The chemical problem at this site on a bacterial translation initiation factor was to grip a largely polar surface. Side-chain amides, hydroxyls and exposed backbone required hydrogen-bond partners to replace water, while a few nonpolar groups offered purchase for packing. All structures and outcomes described here were computed, and none was confirmed by experiment.

Target sequence: MVLQYERSGRGGKEVTILKGQWLESQEMRYREALLKEMKKALGTGGACEERTVVLQGDRRETAKAWLIKQGFTTN

Starting antibody Fv: VH: QVQLVQSGAEVKKPGASVKVSCKASGYTVTNLLINWVRQAPGQGLEWIGWINPKNGVTKYNEKFKGRVTMTRDTSISTAYMELSRLRSDDTAVYYCATGGLKSDQGMAYWGQGTLVTVSS VL: DIQMTQSPSSLSASVGDRVTITCKASQNIINELAWFQQKPGKAPKALIYSTTKLLSGVPSRFSGSGSGTDFTLTISSLQPEDFATYYCQQTVDSPYTFGQGTKLEIK

Numbering is sequential along each chain. Binder residues are marked HC (heavy chain) or LC (light chain), and unmarked residues belong to the target. Initially, HC CDR1 and CDR2 met the helical stretch around Gln21, Glu24 and Ser25, HC CDR3 reached Met1, Gln70 and Gly71, and the LC touched Val2, Gln4, Lys19, Gln21 and Thr74.

The first variant introduced HC Gly106→Ile in CDR3, where the glycine had no persistent target contact. With this change, the binder was predicted to outperform the starting design. The isoleucine packed against Gln21, HC Asn35 gained a hydrogen bond to the same residue, and HC Leu33 reached Trp22. The added side chain probably filled empty space beside Gln21, and it was carried forward.

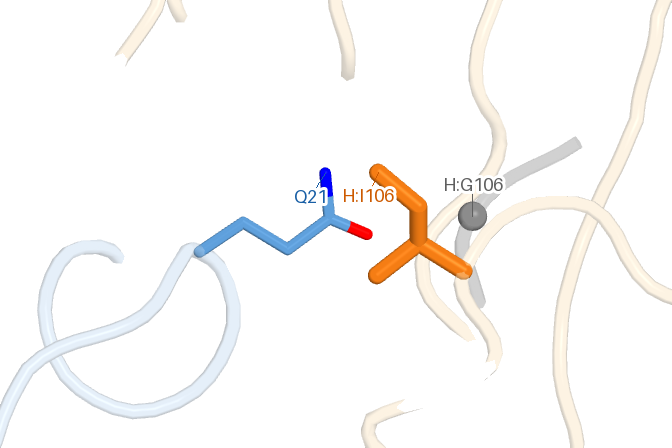
HC Gly106→Ile beside Gln21, with the old residue in gray, the new one in orange and target residues in blue. Dashes in these pictures mark polar contacts in a single prediction; the text follows the consensus of the predictions, so the two can differ.

The next variant combined HC Asn52→Asp, HC Lys59→Leu and HC Asp104→Glu. The asparagine had hydrogen-bonded to Ser25, the lysine had formed a salt bridge with Glu24, and the aspartate had engaged Thr73 through Asn75. This binder was expected to attach far less firmly than the best design so far. No reliable binding geometry emerged. Removing a positive charge and adding a negative one near Glu24 may have contributed, although the effects could not be separated.

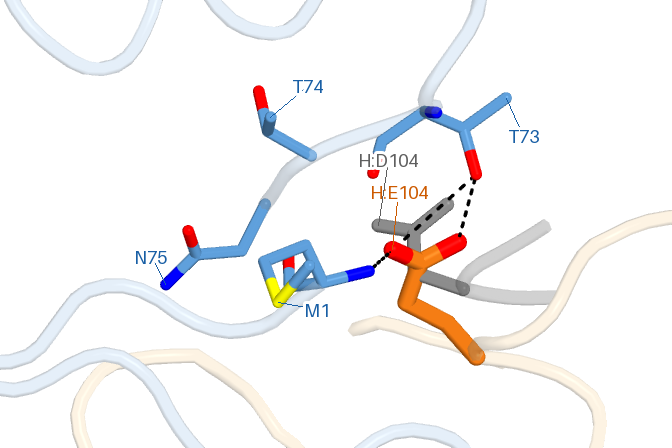
HC Asp104→Glu with Met1, Thr73, Thr74 and Asn75.

HC Ser103→Pro was paired with LC Tyr96→Phe; the serine had grazed Thr73, and the tyrosine had rested against Gln21. The pair was predicted to impair binding severely. The complex could not be modelled with confidence. Proline restricts the backbone and phenylalanine lacks the tyrosine hydroxyl, so either might have been responsible.

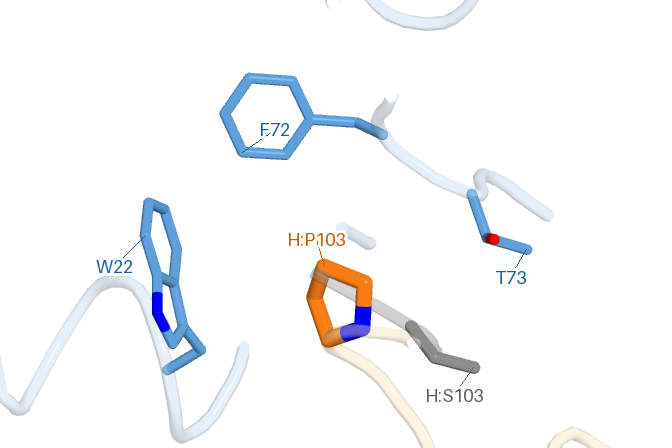
HC Ser103→Pro with Trp22, Phe72 and Thr73.

HC Val29→Phe, LC Asn31→Asp and LC Thr91→Ser were tested together. The valine had no stable contact, the asparagine had hydrogen-bonded to Asn75, and the threonine had brushed Val2. With these changes, the binder fell far below the best design so far in the predictions. It shifted on the target, and none of the new residues held a contact. The Asn75 bond disappeared, as did packing on Val2, Glu24 and Thr74, which probably outweighed new HC Ser103 contacts with Met1 and Thr74.

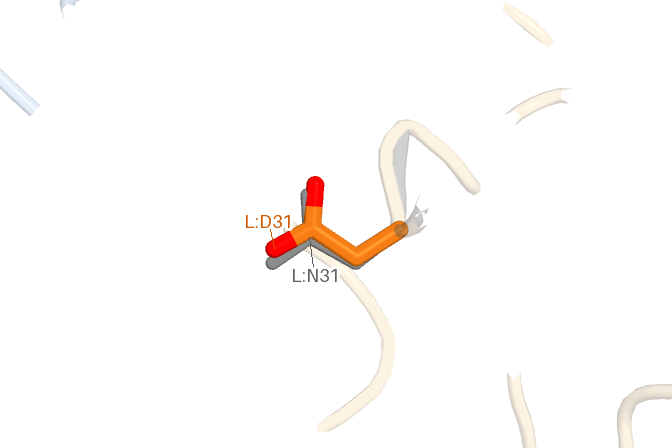
LC Asn31→Asp, with the old binder overlaid on the new pose and no target residue close enough to be drawn.

LC Lys53→His replaced a CDR2 residue that had hydrogen-bonded to the Thr74 backbone. This binder was expected to attach about as firmly as the best design so far. The histidine made no lasting contact, while HC Leu101 gained packing on Trp22. The lysine's bond was apparently dispensable or compensated, and the change was not retained.

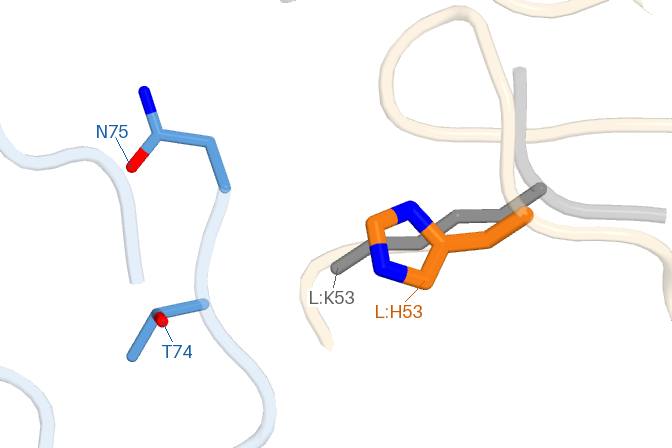
LC Lys53→His near Thr74 and Asn75.

HC Ser103→Asp altered the CDR3 serine that lay in light contact with Thr73. The change was predicted to impair binding. The aspartate hydrogen-bonded to Thr73 and HC Trp50 to Gln21, but HC Asn35 and HC Ile106 lost Gln21, and HC Asp104 no longer packed on Thr74. A second carboxylate beside HC Asp104 may have distorted the loop.

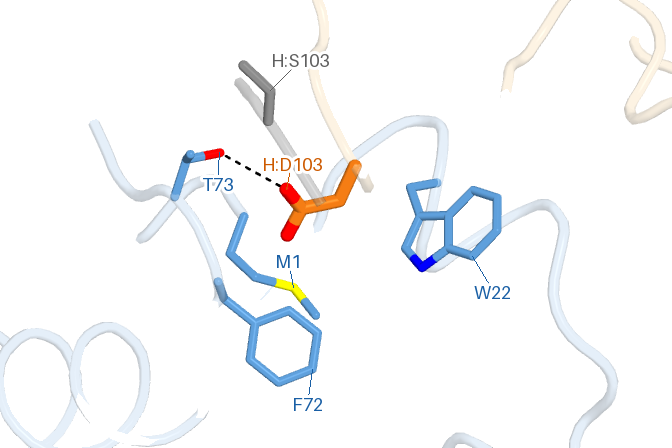
HC Ser103→Asp with Met1, Trp22, Phe72 and Thr73.

HC Asn52→Arg and LC Lys53→Arg replaced hydrogen-bond partners of Ser25 and the Thr74 backbone, respectively. With both arginines in place, the binder was predicted to underperform the best design so far by a wide margin. Its placement on the target was uncertain. Since LC position 53 had tolerated histidine, disruption of the close fit at Ser25 was the likelier cause, though neither arginine was tested alone.

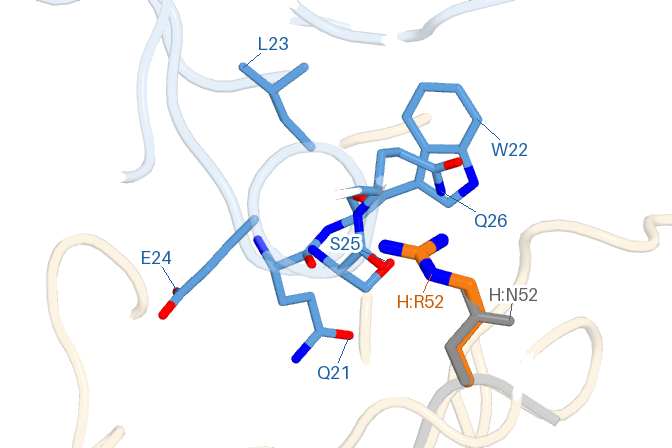
HC Asn52→Arg overlaid on the earlier design's pose, beside Gln21 through Gln26.

HC Ile106→His exchanged the aliphatic side chain packed on Gln21 for a polar ring. Carrying it, the binder was expected to attach less firmly. The histidine still touched Gln21, but the HC Asn35 bond and HC Trp50 packing there were lost, and HC Leu33 moved from Trp22 toward Ser25. Despite new bonds to Ser25 and Arg51, the ring seemed to support the cluster around Gln21 less well than isoleucine.

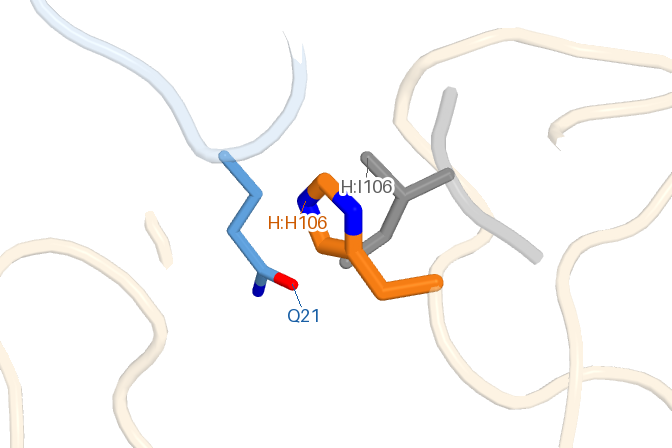
HC Ile106→His beside Gln21.

Another variant combined HC Leu33→Arg, HC Asn55→Asp and LC Tyr96→Leu. The leucine had packed on Gln21 and Trp22, the asparagine had bonded to the Ser25 backbone, and the tyrosine had touched Gln21. A large loss of binding was predicted. No dependable complex was obtained. A long, charged side chain may have fitted poorly against Trp22, but the other changes also removed contacting groups.

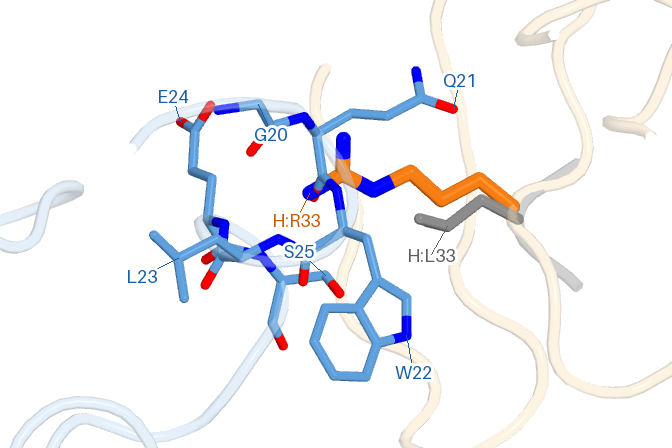
HC Leu33→Arg overlaid on the earlier design's pose, beside Gly20 through Ser25.

HC Leu33→Val shortened the CDR1 side chain that lay against Gln21 and Trp22. With valine in place, the binder was predicted to surpass the best design so far. Both contacts persisted, and HC Leu101 gained packing on Trp22. HC Lys59 stopped packing on Glu24 but also moved away from the like-charged Arg51. The smaller nonpolar residue may have let the helix settle more comfortably, and it was kept.

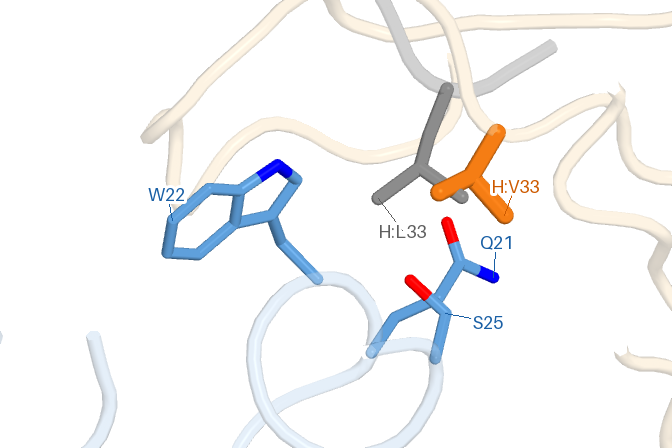
HC Leu33→Val with Gln21, Trp22 and Ser25.

HC Asp104→His, HC Ile106→Gln and LC Glu32→Gly were introduced together. The aspartate had contacted Met1 and Thr73 through Asn75, the isoleucine Gln21, and the glutamate Val2. This binder was expected to attach much less firmly. The model gave no trustworthy arrangement. A polar residue at HC position 106 may again have been unfavorable, though its effect was not isolated.

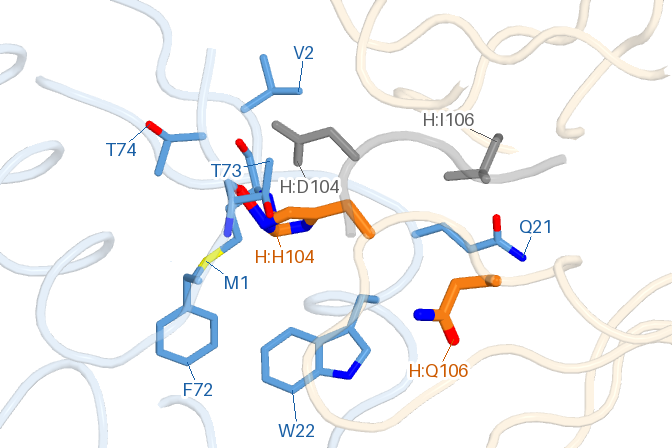
HC Asp104→His and HC Ile106→Gln with Met1, Val2, Gln21, Trp22 and Phe72 through Thr74.

HC Asp104→Asn alone removed the charge from the residue spanning Met1 and Thr73 through Asn75. It made essentially no difference to predicted binding. The asparagine kept the packing on Met1 and Thr74 and hydrogen-bonded to Thr73 and the Met1 backbone, while the Asn75 bond and HC Val33 packing on Trp22 were lost. The negative charge therefore appeared unnecessary, but aspartate stayed in the best design so far.

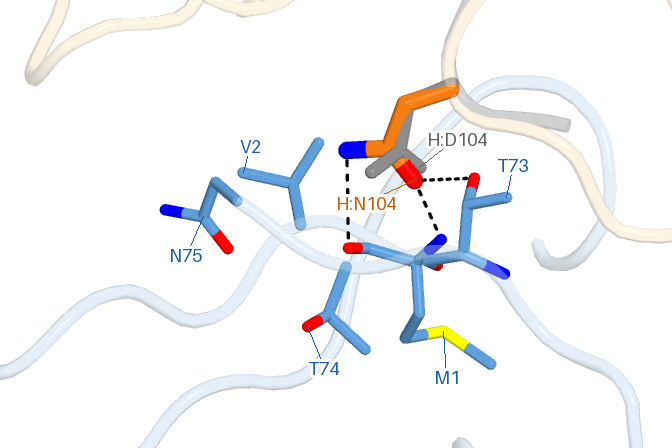
HC Asp104→Asn with Met1, Val2 and Thr73 through Asn75.

HC Val57→Lys was paired with LC Val92→Tyr. The HC valine had packed on Ser25, whereas the LC valine had only skimmed Gln4 and Lys19. With this pair, the binder was predicted to outperform the best design so far. The lysine retained the Ser25 contact and bonded to the Glu24 backbone, although it approached the positive Arg31. The tyrosine packed against and hydrogen-bonded to Gln4, and its backbone bonded to Lys19, which lost its salt bridge with LC Asp93. Greater reach plausibly allowed these new bonds, and both changes were carried forward.

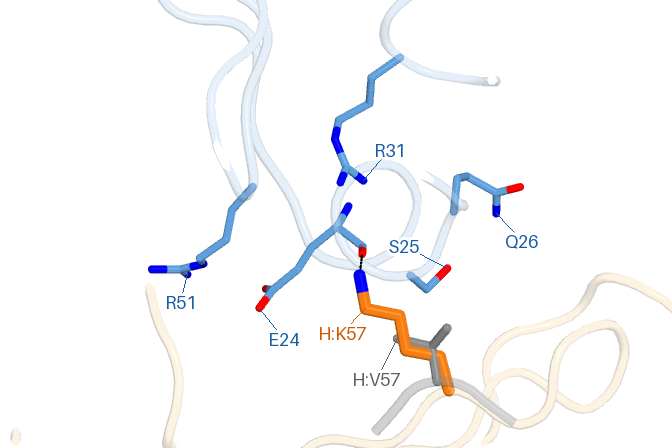
HC Val57→Lys with Glu24, Ser25, Gln26, Arg31 and Arg51.

HC Val33→Lys, HC Asp104→Glu and HC Ile106→Val followed. The original residues had contacted Gln21 and Trp22, Thr73 through Asn75, and Gln21, respectively. This binder was expected to attach far less firmly. It could not be placed confidently on the target. Both a positive charge at HC position 33 and glutamate at HC position 104 had appeared in earlier poorly performing combinations, leaving the cause ambiguous.

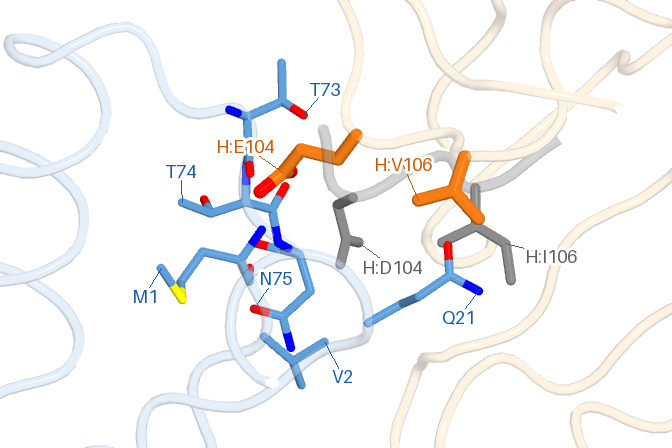
HC Asp104→Glu and HC Ile106→Val overlaid on the earlier design's pose, with Met1, Val2, Gln21 and Thr73 through Asn75.

HC Lys57→His replaced the CDR2 lysine that touched Glu24 and Ser25 near Arg31. Predicted binding was about the same. The histidine instead bonded to the Ser25 backbone and packed on Glu27, suggesting that this position accepted different hydrogen-bonding side chains. The lysine was retained.

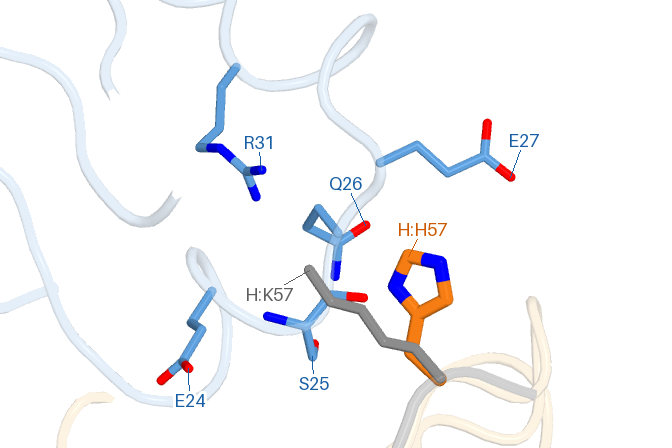
HC Lys57→His with Glu24 through Glu27 and Arg31.

HC Leu101→Pro, HC Asp104→Asn and HC Gln105→Tyr were combined in CDR3. The leucine had made marginal contact with Trp22, the aspartate had engaged Thr73 through Asn75, and the glutamine had grazed Thr73. With these changes, the binder was predicted to exceed the best design so far. The proline remained marginal at Trp22, the asparagine packed on Met1 and Thr74 and bonded to Thr73 and Thr74, and the tyrosine packed on Thr73. Since the asparagine alone had been neutral earlier, tyrosine packing or loop stiffening by proline may have contributed, but neither was isolated. All three were kept.

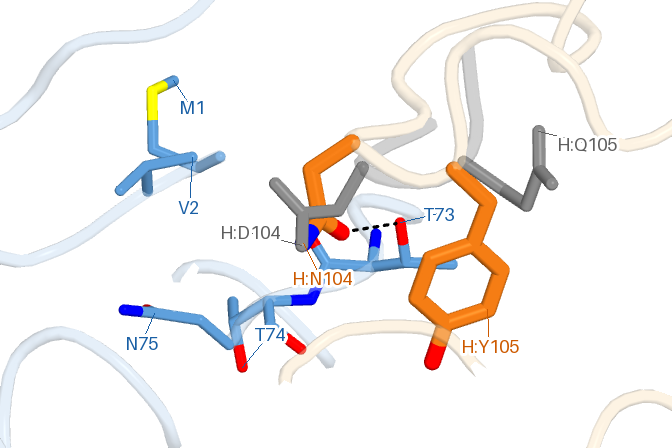
HC Asp104→Asn and HC Gln105→Tyr with Met1, Val2 and Thr73 through Asn75.

This variant was the best overall, with a confidently modelled interface and far better predicted binding than the start. It carried HC Val33, HC Lys57, HC Pro101, HC Asn104, HC Tyr105, HC Ile106 and LC Tyr92.

Final design: VH: QVQLVQSGAEVKKPGASVKVSCKASGYTVTNLVINWVRQAPGQGLEWIGWINPKNGKTKYNEKFKGRVTMTRDTSISTAYMELSRLRSDDTAVYYCATGGPKSNYIMAYWGQGTLVTVSS VL: DIQMTQSPSSLSASVGDRVTITCKASQNIINELAWFQQKPGKAPKALIYSTTKLLSGVPSRFSGSGSGTDFTLTISSLQPEDFATYYCQQTYDSPYTFGQGTKLEIK

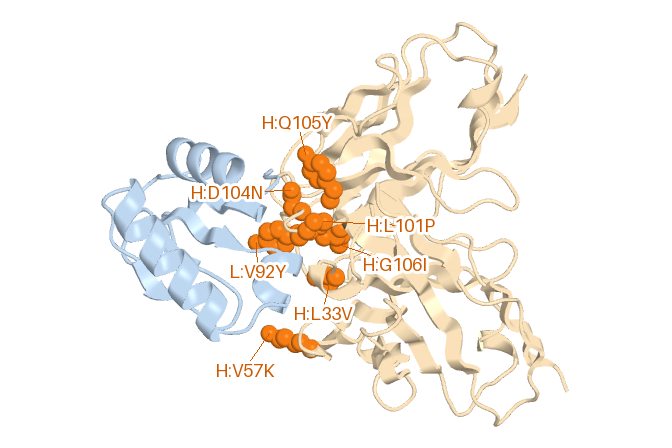
The final complex, with the target in pale blue, the binder in pale orange and changed side chains as orange spheres.

The predictions favored aliphatic packing around Gln21 and Trp22, supplied by HC Val33 and HC Ile106 and supported by HC Asn35 and HC Trp50. At Glu24 and Ser25, the favored designs kept HC Asn52 and HC Asn55 for hydrogen bonds and HC Lys59 for a salt bridge, with lysine or histidine at HC position 57. The target's C-terminal loop was gripped by HC Lys102 and suited a short polar side chain at HC position 104. Tyrosines at HC position 105 and LC position 92, facing Thr73 and Gln4, accompanied predicted gains.

The predictions argued directly against histidine at HC position 106 and aspartate at HC position 103. Long, charged residues at HC position 33, glutamate at HC position 104, and replacement of HC Asn52 or LC Tyr96 also warrant caution, although these were tested only in combinations.